# Mutations in a minibinder against a Streptosporangiaceae thiamine-binding domain protein

An exposed strand edge needs hydrogen-bond partners, while the nonpolar side chains beside it need cover from water. This site on a thiamine-binding protein domain-containing protein from Streptosporangiaceae posed both problems for a 92-residue minibinder. All structures and binding effects were computed with a model, and none was measured.

Target sequence: MDTFDVILVARSNLDLAPEKFERQVAMIRPLMDWDAAASTWWSRLSGSRPQHVTEVINTLFEAARVYGTTVTVQLVPAQEMDRAATPD

Starting binder: SIRPLFLTDGEIELTIRKEKDDDGDDYEYAEFRYEDKKTGDYLIVEREEYDDSKTTKTYENGELLDESESDDAFNEMYASIKRSILDFLEEQ

In silico complex, binder last:
């Protein structure tokens, strides 16, 4: 049962040596989708998996501390099309 | 003391910037921002680090509420954010 989702946005730090920048991206890319129009990474996670959400947030906060990645966390109501309990 | 987060109508933003100050020394700025969308109230916890100094300040609606010479308040808020998110999601 799920009434909220988590929206995550990350902006890569561009002021890094090339090898460090690649490590930043390697940490973020498994977790998020790239939005080319906004030049940001984003992800929407289901609130029905709170430990998974916490693990992702912990990783992104580590990216912020290590690489200077900017991270935004927002709780939003779950979208109707994302609800797993809605039968056809 | 750090206020509990109210997540049902709130937005949380963590920003960390690493820069050089005017003298070319390392400078780090970290900001946690919480906004209650229902009331418009906001809480900011910011940490600055340069040379050997660490300062954490807490603002509520633009007013300085607390200031310390360590990052203890920032680390407590960081842990509180994670706990509040987990608790909120587990209660739904």
């Amino acid at each position: 049962m799920d009434t909220f989702d988590v929206i995550l946005v990350a902006r890569s730090n561009l002021d890094l040596a090339p090898e460090k920048f690649e490590r930043q991206v390697a940490m973020i890319r498994p977790l998020m989708d790239w939005d080319a129009a906004a030049s940001t990474w984003w992800s929407r996670l289901s609130g029905s998996r709170p430990q998974h959400v916490t693990e992702v947030i912990n990783t992104l906060f580590e990216a912020a501390r290590v690489y200077g990645t900017t991270v935004t966390v927002q709780l939003v109501p779950a979208q109707e099309m994302d609800r797993a309990a809605t039968p056809d | 003391s750090i206020r509990p987060l109210f997540l049902t109508d709130g937005e949380i933003e963590l920003t960390i910037r690493k820069e050089k100050d005017d003298d070319g020394d390392d400078y780090e700025y970290a900001e946690f921002r919480y906004e209650d969308k229902k009331t418009g109230d906001y809480l900011i916890v910011e940490r600055e680090e340069y040379d050997d100094s660490k300062t954490t300040k807490t603002y509520e609606n633009g007013e300085l509420l607390d200031e310390s010479e360590s990052d203890d308040a920032f680390n407590e808020m960081y842990a509180s954010i994670k706990r509040s998110i987990l608790d909120f999601l587990e209660e739904q």

Initially, the binder's first strand paired with the target, its Ile12 and Leu14 forming backbone hydrogen bonds with target Val73 and Val71, respectively. The binder's helix lay against target Phe61, Ile57, Val53, Pro50, Phe4 and Leu75. Each variant was made from, and compared with, the incumbent, the best binder so far.

## I16W and K18V

The I16W/K18V variant scored above the starting design and became the incumbent. On the first strand, Trp16 kept isoleucine's contact with target Ala64 and also reached Arg65, whereas Val18 lost lysine's hydrogen bond to that arginine's backbone. The broad indole may have supplied useful packing, although neither mutation was isolated.

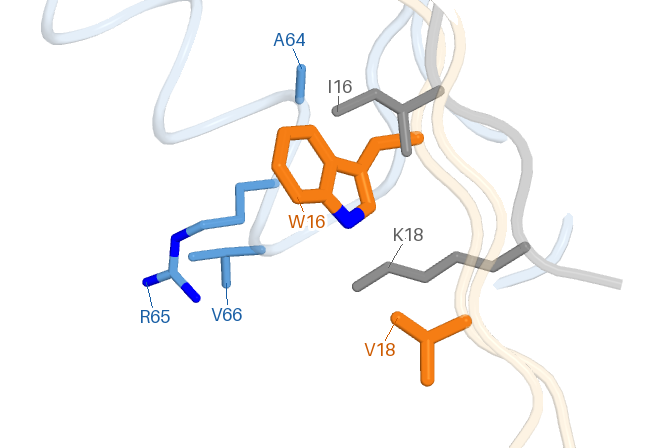
I16W and K18V near target Ala64, Arg65 and Val66, with old side chains gray, new ones orange and target residues blue. Dashes in these pictures mark polar contacts in a single prediction; the text goes by what most predictions agree on, which may be fewer bonds.

## F32I and F88M

Combining F32I with F88M scored level with the incumbent, which was retained. Position 32, on the second strand, made no steady target contact with either side chain. On the helix, Met88 lay against target Phe4 and Leu75 as phenylalanine had, suggesting that a flexible nonpolar chain could replace the ring.

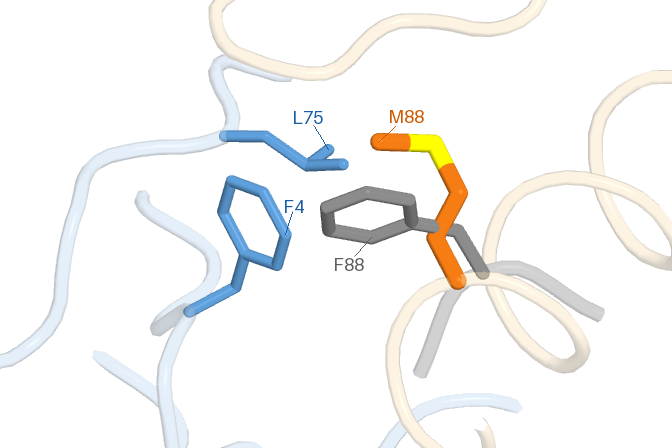
F88M beside target Phe4 and Leu75.

## L14W and I85W

Together, L14W and I85W scored far below the incumbent. Binder Leu14 had packed against target Phe61 and Ala64, and the binder's helical Ile85 against target Ile57. The variant could not be placed reliably, perhaps because two indoles overfilled the middle of the interface.

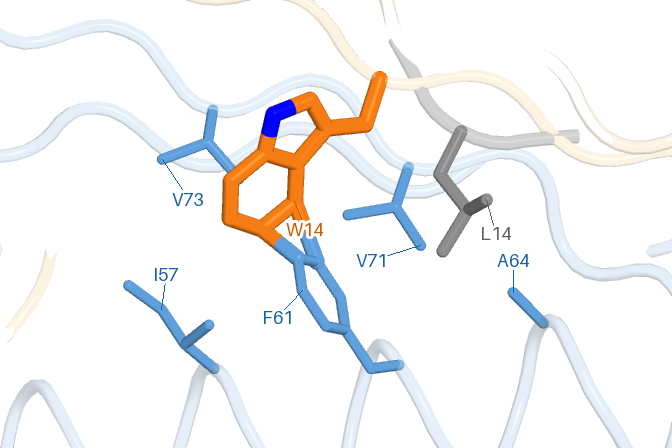
L14W among target Ile57, Phe61, Ala64, Val71 and Val73.

## I85W

Alone, I85W underperformed in silico. Replacing the isoleucine that met target Ile57 sufficed to leave the binding mode uncertain, probably through excess bulk. The drop was smaller than for the double mutant, implying that L14W had added its own penalty.

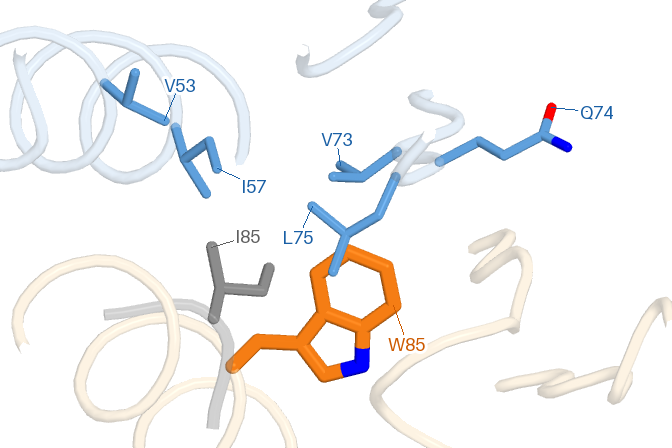
I85W with target Val53, Ile57, Val73 and Leu75.

## T8L and Y78L

The T8L/Y78L variant outperformed the incumbent in silico and replaced it. In the binder's loop, Thr8 had contacted target Phe4, and Leu8 extended this to target Leu75. On the helix, Leu78 kept tyrosine's contact with target Phe61. Better nonpolar coverage by the loop was a plausible cause, but either mutation could have contributed.

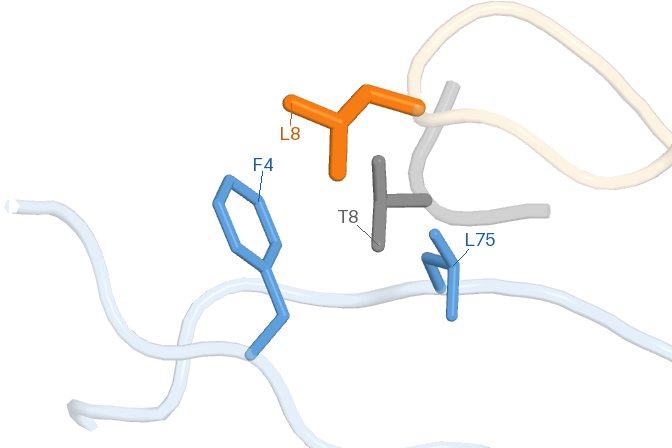
T8L beside target Phe4 and Leu75.

## L8T and W16V

With L8T and W16V, the design scored below the incumbent. Binder Thr8 only grazed target Phe4 and no longer reached Leu75, while binder Val16 kept target Ala64 but lost Arg65. Both smaller side chains presumably buried less surface.

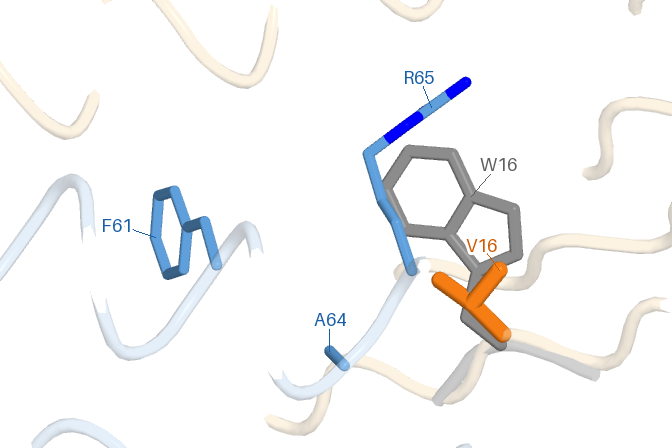
W16V near target Phe61, Ala64 and Arg65.

## E49Q and I85Y

The pair E49Q and I85Y underperformed heavily in silico. Binder Glu49, on the third strand, had made no steady target contact, whereas Ile85 had nestled among target Val6, Ile57 and Val73. No dependable complex emerged. As with tryptophan, a large ring at position 85 was the likelier cause.

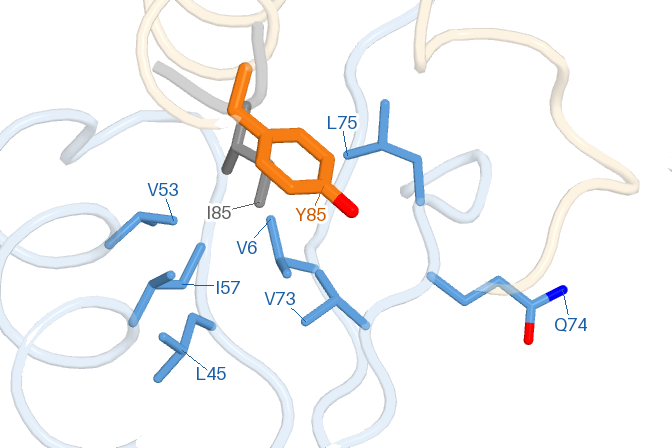
I85Y amid target residues including Val6, Ile57 and Val73.

## L8D and W16I

Introducing L8D and W16I scored below the incumbent. Binder Asp8 gave up leucine's contacts with target Phe4 and Leu75, a nonpolar patch ill suited to a carboxylate. The binder also shifted, and its Ile16 lost target Arg65, lying against Phe61 and Ala64 and pairing with the Val71 backbone.

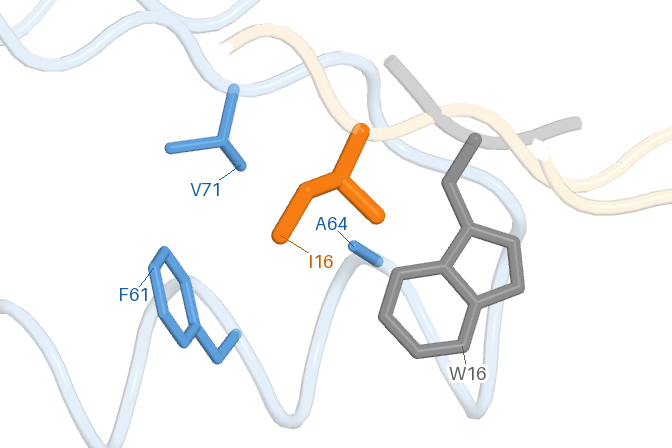
W16I near target Phe61, Ala64 and Val71, with the old binder superposed on the new pose.

## L14K and F88A

The L14K/F88A variant scored far below the incumbent. Binder Leu14 had covered target Phe61 and Ala64, and binder Phe88 had covered target Phe4, Val6 and Leu75. Adding charge at one patch and removing bulk at the other may explain why no reliable arrangement was found.

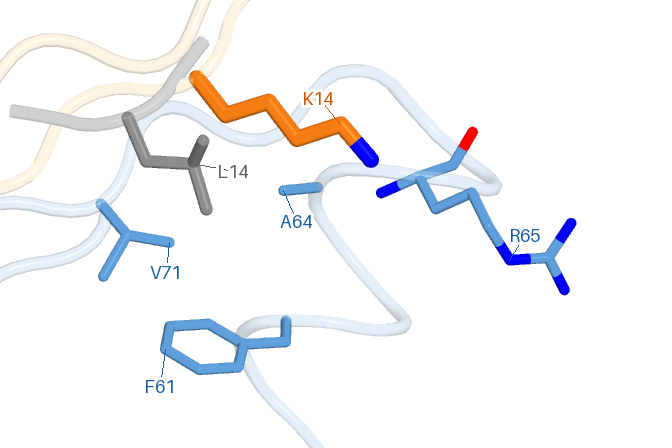
L14K near target Phe61, Ala64, Arg65 and Val71, with the variant superposed on the earlier pose.

## I12H and L86V

In silico, I12H with L86V underperformed the incumbent. Binder Ile12 had both packed and hydrogen-bonded with target Val73, but His12 merely brushed it. On the helix, Val86 lost leucine's contact with target Val53. The binder moved so that its Leu14 and Trp16 paired with target Val73 and Val71, suggesting a slip in strand register.

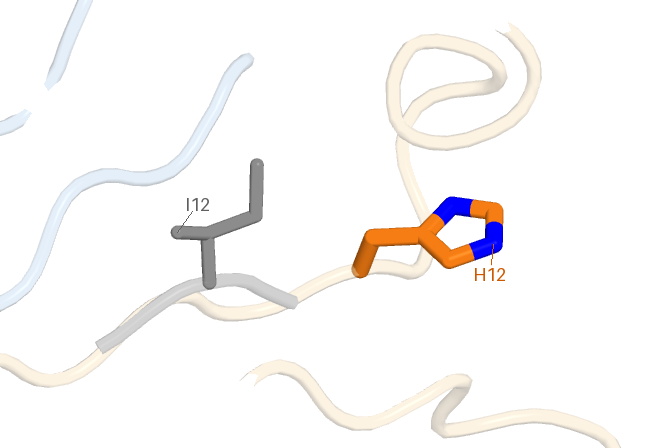
I12H, with the old binder superposed on the new pose.

## E11H and V18K

The variant carrying E11H and V18K scored above the incumbent and was carried forward. On the first strand, Glu11 had contacted target Thr72 and hydrogen-bonded to Gln74, whereas His11 only skimmed Thr72. Binder Val18 had grazed target Arg65, and the restored lysine brought a like charge close to it. These contacts did not explain the gain.

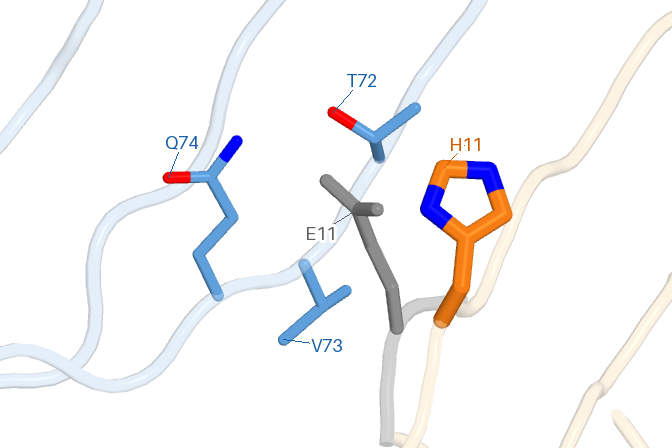
E11H beside target Thr72, Val73 and Gln74.

## L14K and L86M

Pairing L14K with L86M scored far below the incumbent. Binder Met86 preserved leucine's contact with target Val53. Binder Lys14, however, left target Phe61 and Val71 and hydrogen-bonded to Thr70 and the Ala64 backbone, while binder Ile12 lost its backbone bond to target Val73. A charge at this nonpolar position probably disrupted the strand pairing.

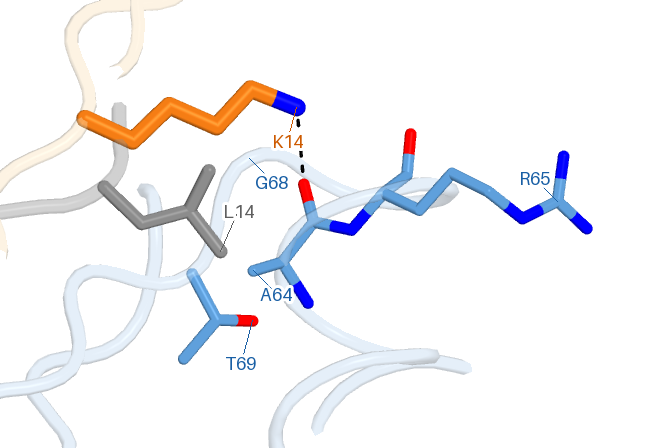
L14K near target Ala64, Arg65, Gly68 and Thr69, with the old binder superposed on the new pose.

## L8K and W16I

The L8K/W16I variant underperformed by a wide margin in silico. Binder Lys8 kept target Phe4 and formed a salt bridge with Asp2, but lost Leu75. Binder Ile16 retained target Ala64 without reaching Arg65. The new ion pair apparently could not offset the lost packing.

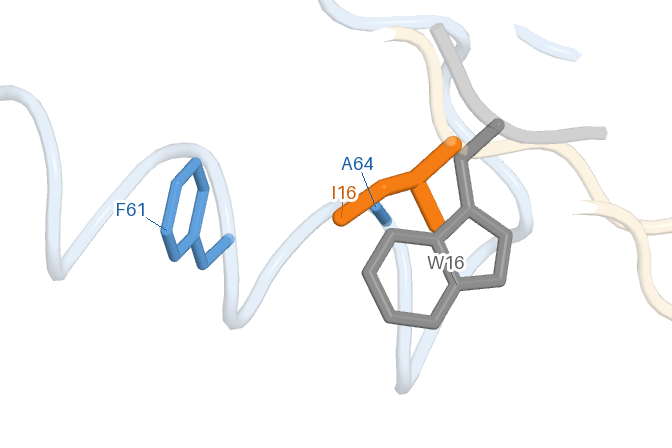
W16I near target Phe61 and Ala64, with the old binder superposed on the new pose.

## T15L and K18I

With T15L and K18I, the binder scored far below the incumbent. Its first-strand Thr15 had rested on target Thr70, which Leu15 scarcely reached, and Ile18 made only glancing contact with target Arg65. Removing lysine's like charge thus brought no net benefit, and these modest contact changes left the size of the drop unexplained.

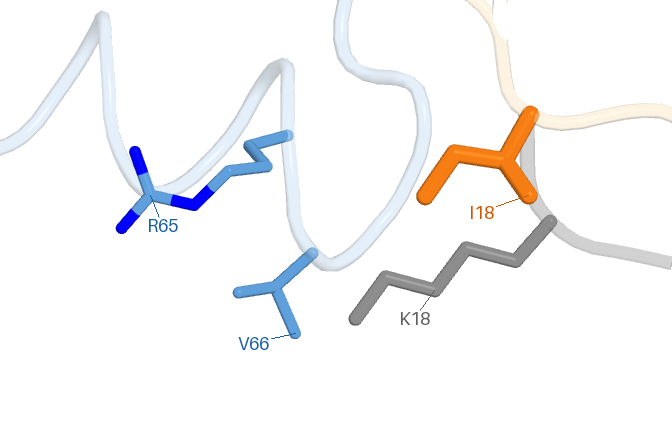
K18I beside target Arg65 and Val66.

## E13Y and K18Q

Mutations E13Y and K18Q together underperformed sharply in silico. On the first strand, Tyr13 kept glutamate's contact with target Thr72 but lost Thr70. Binder Gln18 removed the like charge near target Arg65 and hydrogen-bonded to its backbone. The contacts offered no clear reason for so large a loss.

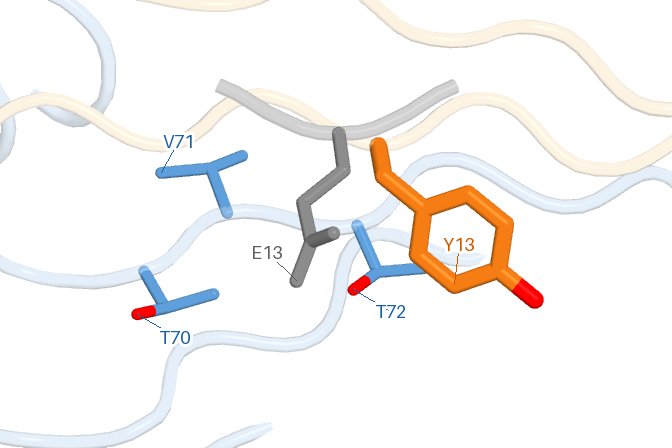
E13Y beside target Thr70, Val71 and Thr72.

## L8F

The single mutation L8F scored about the same as the incumbent and was not kept. Binder Phe8 held target Leu75 but lost Phe4, suggesting that another large nonpolar side chain was tolerated without advantage.

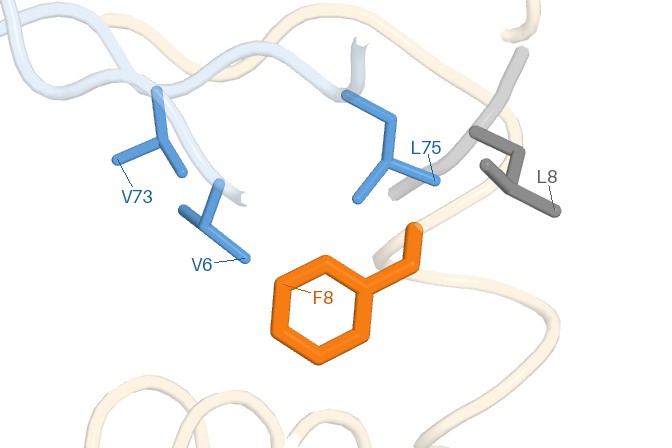
L8F near target Val6, Val73 and Leu75, with the old binder superposed on the new pose.

## D36N

On its own, D36N scored above the incumbent and was adopted. Neither aspartate nor asparagine at this second-strand position made steady contact with the target. The mutation removed a negative charge, but the contacts did not account for the improvement.

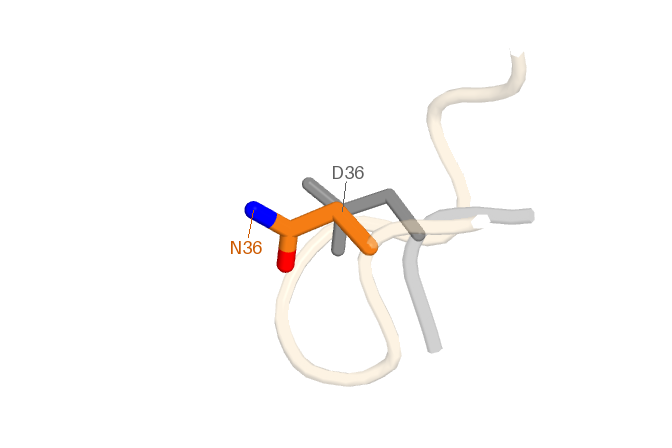
D36N on the binder.

## The final design and what the predictions favored

The best design carried T8L, E11H, I16W, D36N and Y78L. It scored far above the starting binder, and its interface was predicted with confidence.

Final sequence: SIRPLFLLDGHIELTWRKEKDDDGDDYEYAEFRYENKKTGDYLIVEREEYDDSKTTKTYENGELLDESESDDAFNEMLASIKRSILDFLEEQ

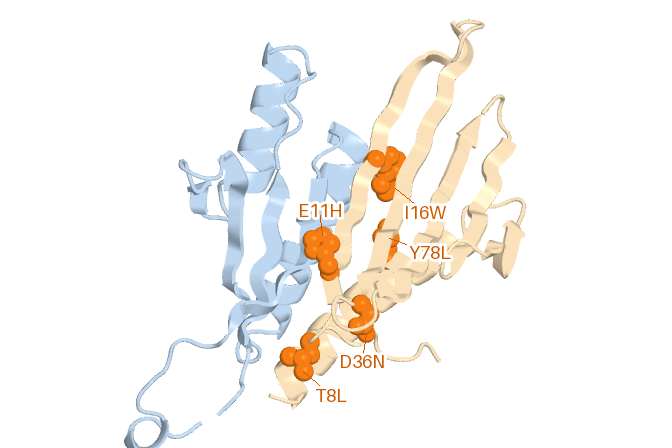
The final complex, with the target pale blue, the binder pale orange and side chains that differ from the start as orange spheres.

The predictions favored a binder strand held in register by Ile12 and Leu14, whose backbones paired with target Val73 and Val71. On either side they favored large nonpolar residues: leucine or phenylalanine at binder position 8, near target Leu75, and tryptophan at 16, over target Ala64 and Arg65. Along the binder's helix, Leu78 covered target Phe61, Ile85 fitted against target Ile57 and Val73, and Leu86 and Leu89 met target Val53. Phenylalanine or methionine served at binder position 88, against target Phe4 and Leu75.

The predictions disfavored large rings at binder positions 14 and 85 and lysine at 14, as well as polar or charged residues at 8 combined with smaller ones at 16. Replacing binder Lys18 together with Glu13 or Thr15 was also costly. Because most mutations came in pairs, these preferences were largely inferences, but they pointed to preserving the strand pairing, keeping medium-sized aliphatic side chains at the center, and adding nonpolar bulk at the flanking positions 8 and 16.